Target, a DUF2249 domain-containing protein from Bacteroidota: MPTEKQEEIILNIPKVEPQQKHALIFKVFETQQPGASFIIHNNHDPKPVFYQLQALHGDTFSWDYLQQGPQWWDIRVSKNLESSK

Starting antibody Fv: VH: QITLKESGPTLVKPTQTLTLTCTFSGFSLSTSGMGVSWIRQPPGKALEWLALIYYKDNKLNNPSLKSRLTVTKDTSKNQVVLTMTNMDPVDTATYYCARLYPSFLFDYWGQGTLVTVSS VL: DIQMTQSPSSLSTSVGDRVTITCRASQGIDNYLAWYQQKPGKAPKLLIYEATNLQSGVASRFSGSGSGTDFTFTISSLQPEDVATYFCQQTYDPLATFGQGTKLEIK

In silico complex, binder last:
């Protein structure tokens, strides 16, 4: 069967209303297919989002820094192909 | 209108198990990202976080108390239950439940219930 | 865990005065800090999240600033209804930790 890759979404977090930032990230994560990824683009380190995803979803994703400041942080969040725990 | 209310015994003897129920309205734990947390405040002292539970039943306990704490939910009843074992006079505090965002933020709190641990 | 230290522990000022309260984290927490107001015998009320953002329905005389380890909470012009204890909370990791509080009184 042909392999299809879901288009990788970039979330421009600074442009999102403060109270909607986390809900947007979690909704995007929950709707992604296994193996898909999205990018968090932010003006500071969104490390608490890693803890929040861990609390909500356990070890079902990976968290890869593509850029670590000083002005911009870009993180690829990838949904695992199978449940790890 | 979002409200939370704590209920349970106000006096507990040392070594006994405390069970508190948080009953809330105006939101549901079936909503993505929602959670409820338990926080306590000893008389005249700082707040201390105890435990949390999210809409998908994910749980976390304060590591200093984790073996003593159990948190459960009943989404259909809009209730969250805290169980804390082996109570001691040092555990005397006002116990709150609060609505939890995944950002570890508590935007709505119950009125609190004072639990006294005494012989 | 991340310890939060507030100063001063108490403060007495006049209506109309500018009030400043500080909070220091034991490690860098970026902007992940909240401020709460707690009136006697009442539950805390969220005022500010992510260091600077006012919660919906909170008066504009309240503000916050800072990042990293040092944070400031300001009331631009103190009102009688602002008598309360104020405290910070780090929202950086799931082990929520709170400052010990600053009791604010009116002379």
């Amino acid at each position: 069967m042909p392999t299809e890759k879901q288009e990788e979404i970039i979330l421009n977090i600074p442009k999102v209303e403060p109270q909607q930032k986390h809900a947007l990230i979690f909704k995007v994560f929950e709707t992604q297919q296994p193996g898909a990824s999205f990018i968090i683009h932010n003006n500071h380190d969104p490390k608490p989002v890693f803890y929040q995803l861990q609390a909500l979803h356990g070890d079902t994703f990976s968290w890869d820094y593509l850029q670590q400041g000083p002005q911009w942080w870009d993180i690829r969040v990838s949904k695992n192909l199978e449940s790890s725990k | 209108q979002i409200t939370l209310k704590e209920s349970g015994p106000t006096l507990v003897k040392p070594t006994q198990t405390l069970t508190l129920t948080c009953t809330f309205s105006g939101f549901s734990l079936s909503t993505s990202g929602m959670g409820v947390s338990w926080i306590r405040q000893p008389p005249g002292k700082a707040l201390e976080w105890l435990a949390l539970i999210y809409y998908k039943d994910n749980k976390l306990n304060n590591p200093s108390l984790k073996s003593r704490l159990t948190v459960t939910k009943d989404t259909s009843k809009n209730q969250v239950v805290l169980t804390m074992t082996n109570m001691d006079p040092v555990d005397t505090a006002t116990y709150y439940c609060a609505r939890l965002y995944p950002s570890f933020l508590f935007d709505y709190w119950g009125q609190g219930t004072l639990v006294t641990v005494s012989s | 865990d991340i310890q939060m230290t507030q100063s001063p522990s108490s403060l007495s000022t006049s209506v109309g005065d500018r009030v400043t309260i500080t909070c220091r984290a034991s490690q860098g927490i970026d902007n992940y800090l909240a401020w709460y107001q707690q009136k006697p015998g009442k539950a805390p009320k969220l005022l500010i999240y992510e260091a600077t953002n006012l919660q919906s329905g909170v008066a504009s005389r309240f503000s916050g600033s800072g990042s990293g380890t040092d944070f400031t909470f300001t009331i631009s012009s103190l009102q009688p209804e602002d008598v309360a204890t104020y405290f910070c909370q780090q929202t950086y990791d799931p082990l929520a930790t709170f400052g010990q509080g600053t009791k604010l009184e009116i002379k």

Antibody residues carry the prefix VH or VL, and unprefixed residues belong to the target. Numbering runs sequentially along each chain, not by an antibody scheme.

The site spans two helical stretches, P18 to E30 and K47 to L56, and the loop from H44 to P46. At the start, CDR-L1 meets that loop, CDR-L3 and CDR-H3 gather around Y51, and CDR-H2 covers A55 and L56. Nothing here is measured: structures and binding effects alike are computed.

## Candidate 1: CDR-H3

VH S103Q is predicted to be neutral. The serine only grazes H22 and Q52, whereas glutamine hydrogen-bonds to H22 and lies against it, P48, V49 and Q52. The cost of confining a flexible polar side chain may offset these contacts. The start remains the running best.

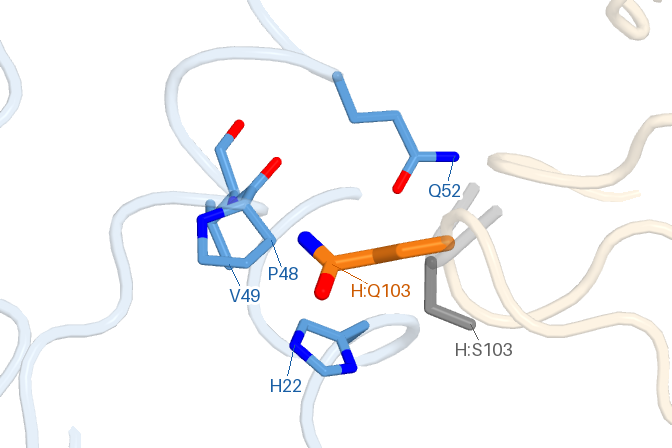
VH S103Q, with the old side chain in gray, the new one in orange and target H22, P48, V49 and Q52 in blue. Dashes in these pictures mark polar contacts in a single prediction; a bond that most other predictions lack is treated as absent in the text.

## Candidate 2: CDR-L2 and CDR-L3

VL N53F + VL Y92F leaves predicted binding about the same. VL 53 loses a faint contact with P18. Without its hydroxyl, the VL 92 ring keeps K47 and Y51 but leaves P48, while VL D30 gains a hydrogen bond to the D45 backbone. Neither swap is kept.

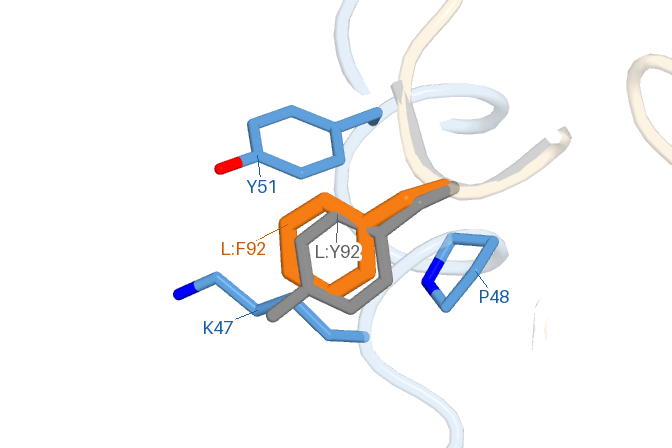
VL Y92F beside target K47, P48 and Y51.

## Candidate 3: CDR-L1

VL N31I gives a large predicted gain and becomes the running best. Isoleucine gives up the asparagine's hydrogen bond to H44 but still rests against it. VL D30 now touches and hydrogen-bonds to H44, while VL Y32 stops leaning on it. The branched, nonpolar side chain may settle the histidine where the aspartate can reach it.

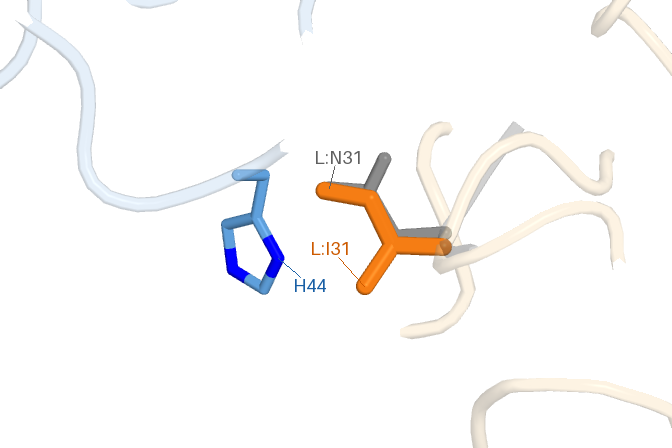
VL N31I beside target H44.

## Candidate 4: CDR-H3

VH Y101N is predicted to bind more tightly and is carried forward. Tyrosine only skims Q19 and A23, while asparagine hydrogen-bonds to Q19. Next door, VH P102 trades its packing against H22 for a backbone hydrogen bond to it and reaches A23 and F26, though CDR-H2 loses some contact with Q52 and A55. Removing the bulky ring may let CDR-H3 seat better.

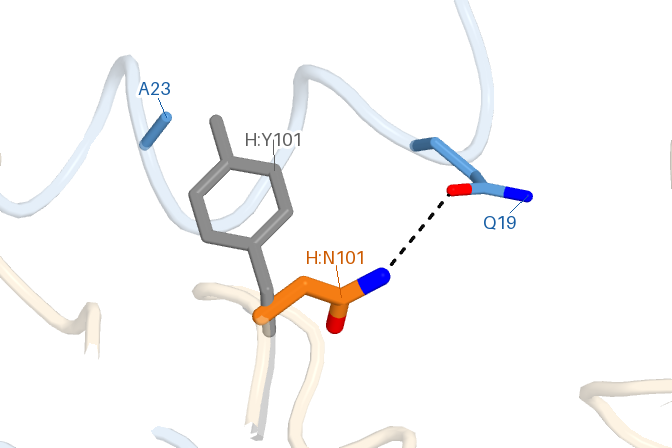
VH Y101N with target Q19 and A23.

## Candidate 5: CDR-H3 and CDR-L1

VH L105S + VL D30S brings a large predicted loss and is dropped. Neither serine holds a target contact. The leucine only brushes Q19, but the aspartate's hydrogen bonds to H44 and the D45 backbone disappear. Q19 also loses its bonds to VH N101 and VL Q55, perhaps because the leucine supports CDR-H3. Renewed contact between VL Y32 and H44 does not compensate, and either swap could be responsible.

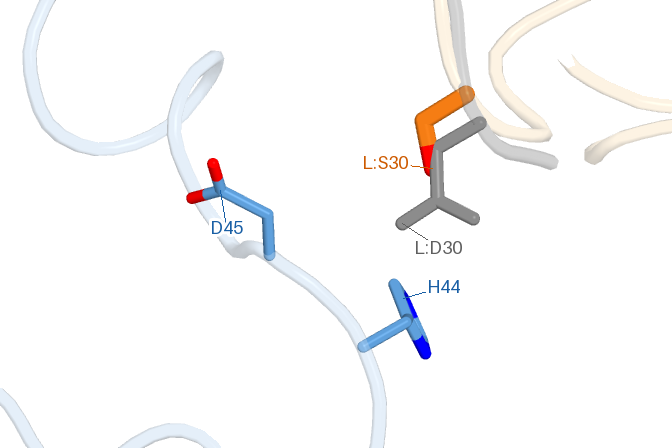
VL D30S with target H44 and D45.

## Candidate 6: CDR-L1

With VL I31G, the antibody is predicted to bind far more weakly, so isoleucine stays. Glycine has no side chain to lay against H44. VL D30 also loses its bond to H44 and sits near the like charge of D45. This supports the idea that VL I31 helps position its neighbor.

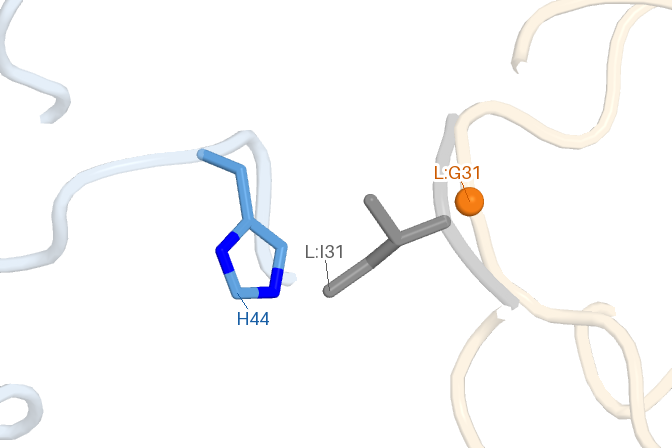
VL I31G next to target H44.

## Candidate 7: CDR-H3 and CDR-L3

VH F104H + VL Y92W is predicted to be beneficial, and both swaps enter the running best. Histidine lies against Q52 as phenylalanine does. Tryptophan keeps the tyrosine's contacts with K47, P48 and Y51 and extends to D45, while VH P102 leaves F26. The broader ring is a plausible source of the gain, but neither swap is tested alone.

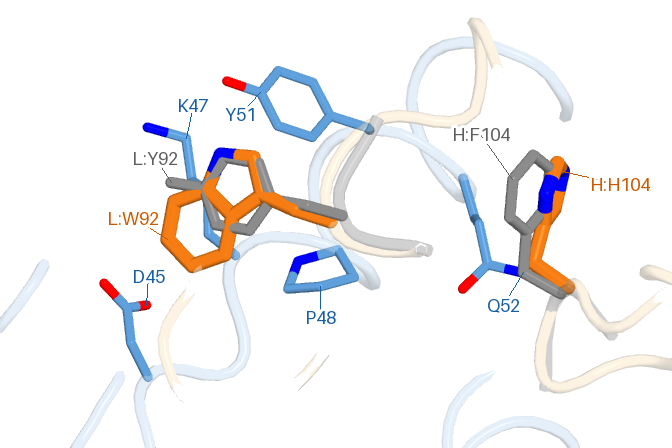
VL Y92W + VH F104H with target D45, K47, P48, Y51 and Q52.

## Candidate 8: CDR-H3

VH S103R is a predicted loss and is set aside. Serine lightly touches P18, Q19, H22 and Q52, whereas arginine rests on P18 and hydrogen-bonds to its backbone. The bonds from VH S32 to E30 and VH N101 to Q19 vanish, as does the contact of VH P102 with A23. Accommodating the long, charged side chain may displace the VH loops.

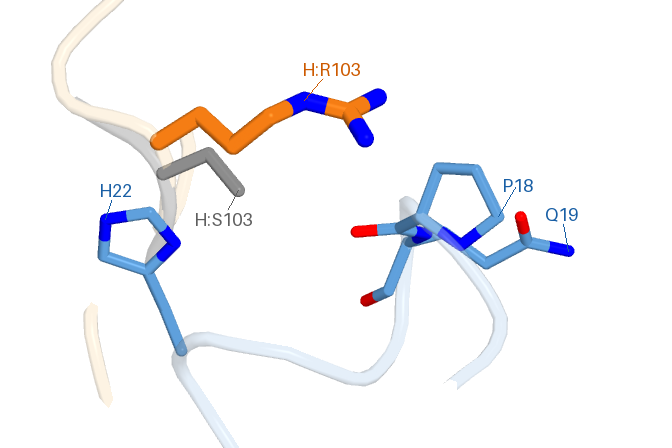
VH S103R with target P18, Q19 and H22.

## Candidate 9: CDR-H3 and CDR-L1

VH S103N + VL Y32R is predicted to be strongly deleterious and is not kept. Asparagine replaces the serine's light contacts with hydrogen bonds to the backbone of P18, Q19 and H22. Arginine retains the tyrosine's bond to the D45 backbone and its contact with P48, but no longer lies against D45. VL D30 also loses its bond to that backbone, suggesting a poorer fit to the target loop.

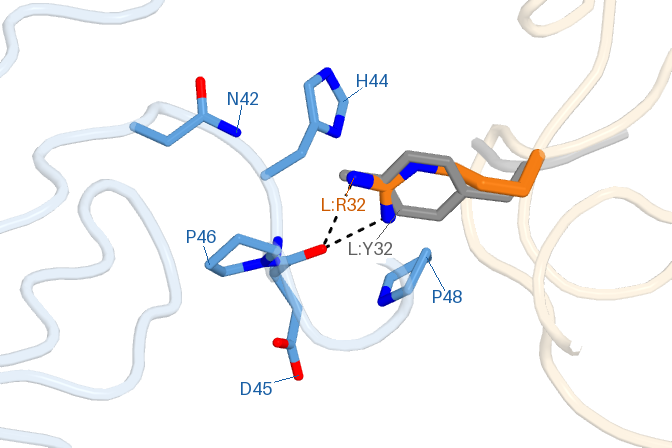
VL Y32R with target N42, H44, D45, P46 and P48.

## Candidate 10: CDR-H3

VH S103N alone makes no appreciable predicted difference, so serine stays. Asparagine bonds to the backbone of P18 and H22 and nestles against Q19 and H22, yet the extra contacts again bring no benefit. By comparison, VL Y32R is the likely cause of the loss in candidate 9.

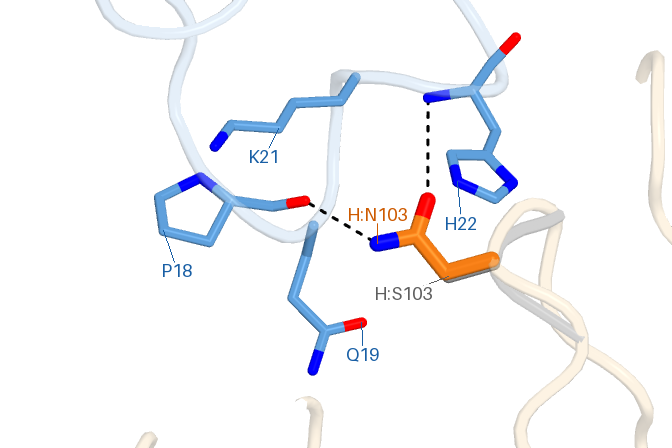
VH S103N with target P18, Q19, K21 and H22.

## Candidate 11: CDR-L3

VL D93S is predicted to be neutral and is not retained. Aspartate and serine both make only glancing contact with Y51, so the negative charge here appears to matter little.

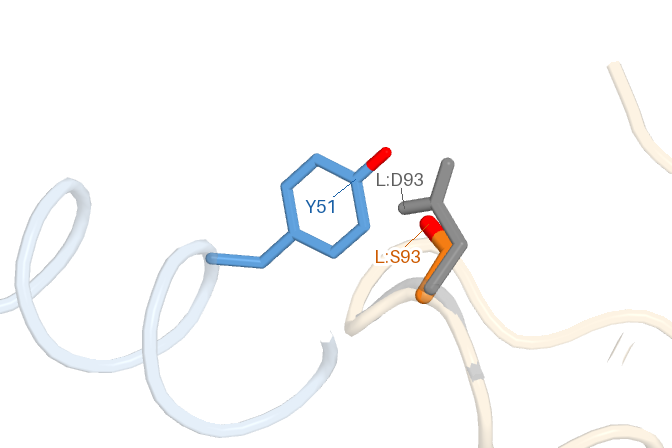
VL D93S near target Y51.

## Candidate 12: CDR-H1 and CDR-H3

VH S32I + VH H104L is predicted to bind about as well as the running best, which stands. VH 32 exchanges a hydrogen bond to E30 for nonpolar contact with F26 and K27, and leucine takes the histidine's place against Q52. Contacts form elsewhere with E30, H57 and Q52, while VH Y54 leaves A55. Both positions seem tolerant, although opposing effects could cancel.

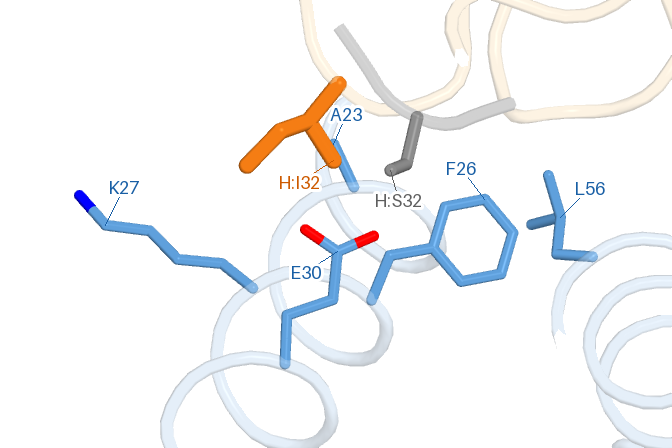
VH S32I with target A23, F26, K27, E30 and L56.

## Candidate 13: CDR-H2 and CDR-L1

VH Y54D + VL Y32R produces a large predicted loss and is discarded. The antibody sits differently on the target. Where VH Y54 covers A55 and L56, aspartate instead bonds to Q67 and touches P70. VL R32 keeps the bond to the D45 backbone but leans on H44 in place of D45 and P48. A charge probably suits the nonpolar A55 and L56 poorly, but the arginine is already suspect, so the aspartate's share is unknown.

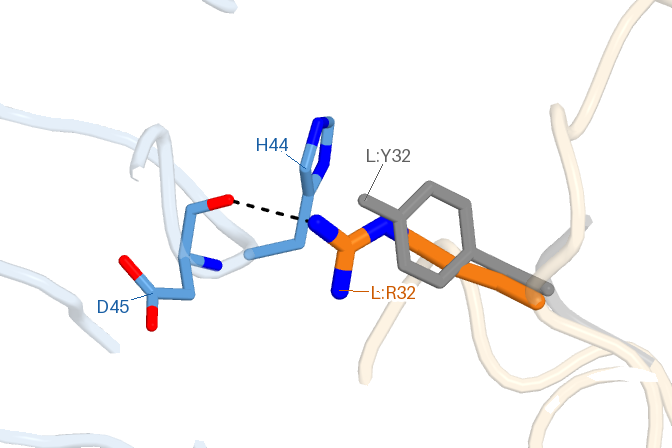
VL Y32R with target H44 and D45, the old binder laid onto the new pose.

## Candidate 14: CDR-L3

Predicted binding is essentially unchanged by VL L95V. Neither side chain makes lasting contact with the target, which may explain why shortening it has little effect. Leucine stays.

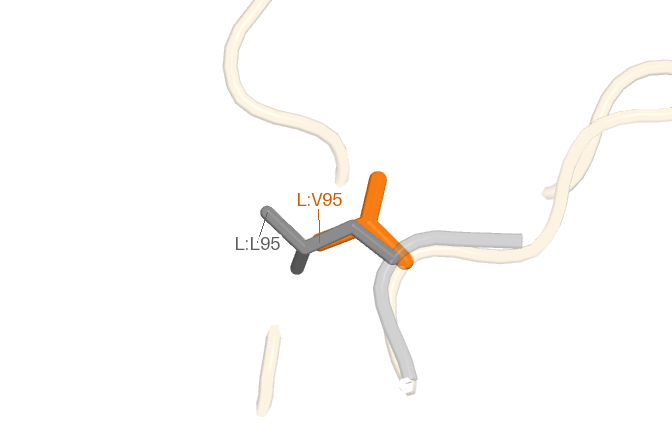
VL L95V, with no target residue close enough to draw.

## Candidate 15: VL framework

VL Y49F is predicted to be neutral and is not adopted. Both rings rest against P18 and Q19, so the hydroxyl seems dispensable. Added contacts from CDR-H3 to H22 and F26, and from VL N53 to P18, bring no clear advantage.

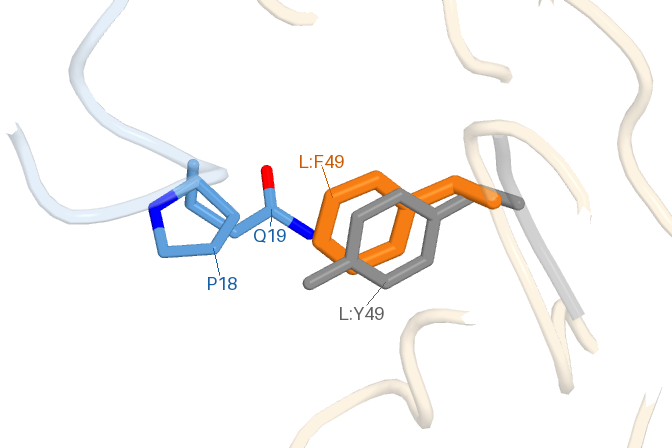
VL Y49F with target P18 and Q19.

## Candidate 16: CDR-H3

VH N101L yields neither a predicted gain nor a loss, and asparagine stays. Leucine gives up the hydrogen bond to Q19 and only grazes it. VH P102 loses its backbone bond to Q52 but settles against H22 and F26. The gain in candidate 4 may therefore owe more to removing tyrosine than to bonding with Q19.

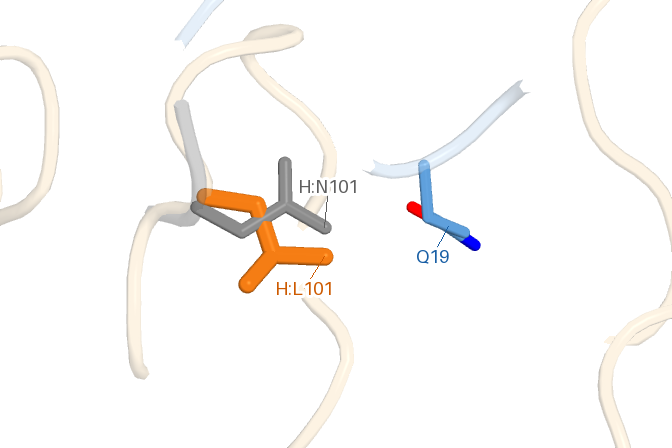
VH N101L near target Q19.

## The resulting design

The best overall is candidate 7, which carries VH Y101N + VH F104H + VL N31I + VL Y92W. It is predicted to bind far more tightly than the start, and its interface is modelled with confidence.

Sequence: VH: QITLKESGPTLVKPTQTLTLTCTFSGFSLSTSGMGVSWIRQPPGKALEWLALIYYKDNKLNNPSLKSRLTVTKDTSKNQVVLTMTNMDPVDTATYYCARLNPSHLFDYWGQGTLVTVSS VL: DIQMTQSPSSLSTSVGDRVTITCRASQGIDIYLAWYQQKPGKAPKLLIYEATNLQSGVASRFSGSGSGTDFTFTISSLQPEDVATYFCQQTWDPLATFGQGTKLEIK

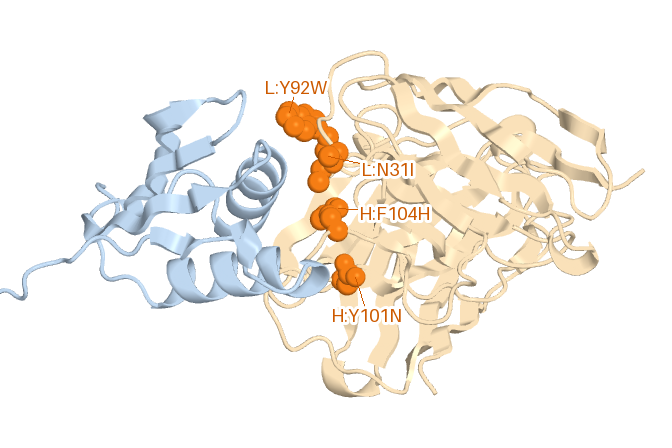
The whole final complex, with the target in pale blue, the binder in pale orange and side chains that differ from the start as orange spheres.

## What the target wants

The predictions favor a close fit around H44, D45 and P48. That means a branched nonpolar side chain at VL 31, tyrosine at VL 32 and probably a hydrogen-bonding aspartate at VL 30. They also favor tryptophan at VL 92, spread over D45, K47, P48 and Y51, though its benefit is seen only together with VH H104.

In CDR-H3, they favor something smaller than tyrosine at VH 101, either asparagine or leucine, with VH P102 close to H22. Serine suffices at VH 103, and histidine or leucine appears to serve at VH 104 against Q52. Tyrosine and phenylalanine both suit VL 49, and keeping VH Y54 over A55 and L56 is the cautious choice.

The predictions disfavor glycine at VL 31, arginine at VL 32 or VH 103, and the pairing of serines at VL 30 and VH 105. Extra hydrogen bonds alone, as at VH 103, do not ensure tighter predicted binding.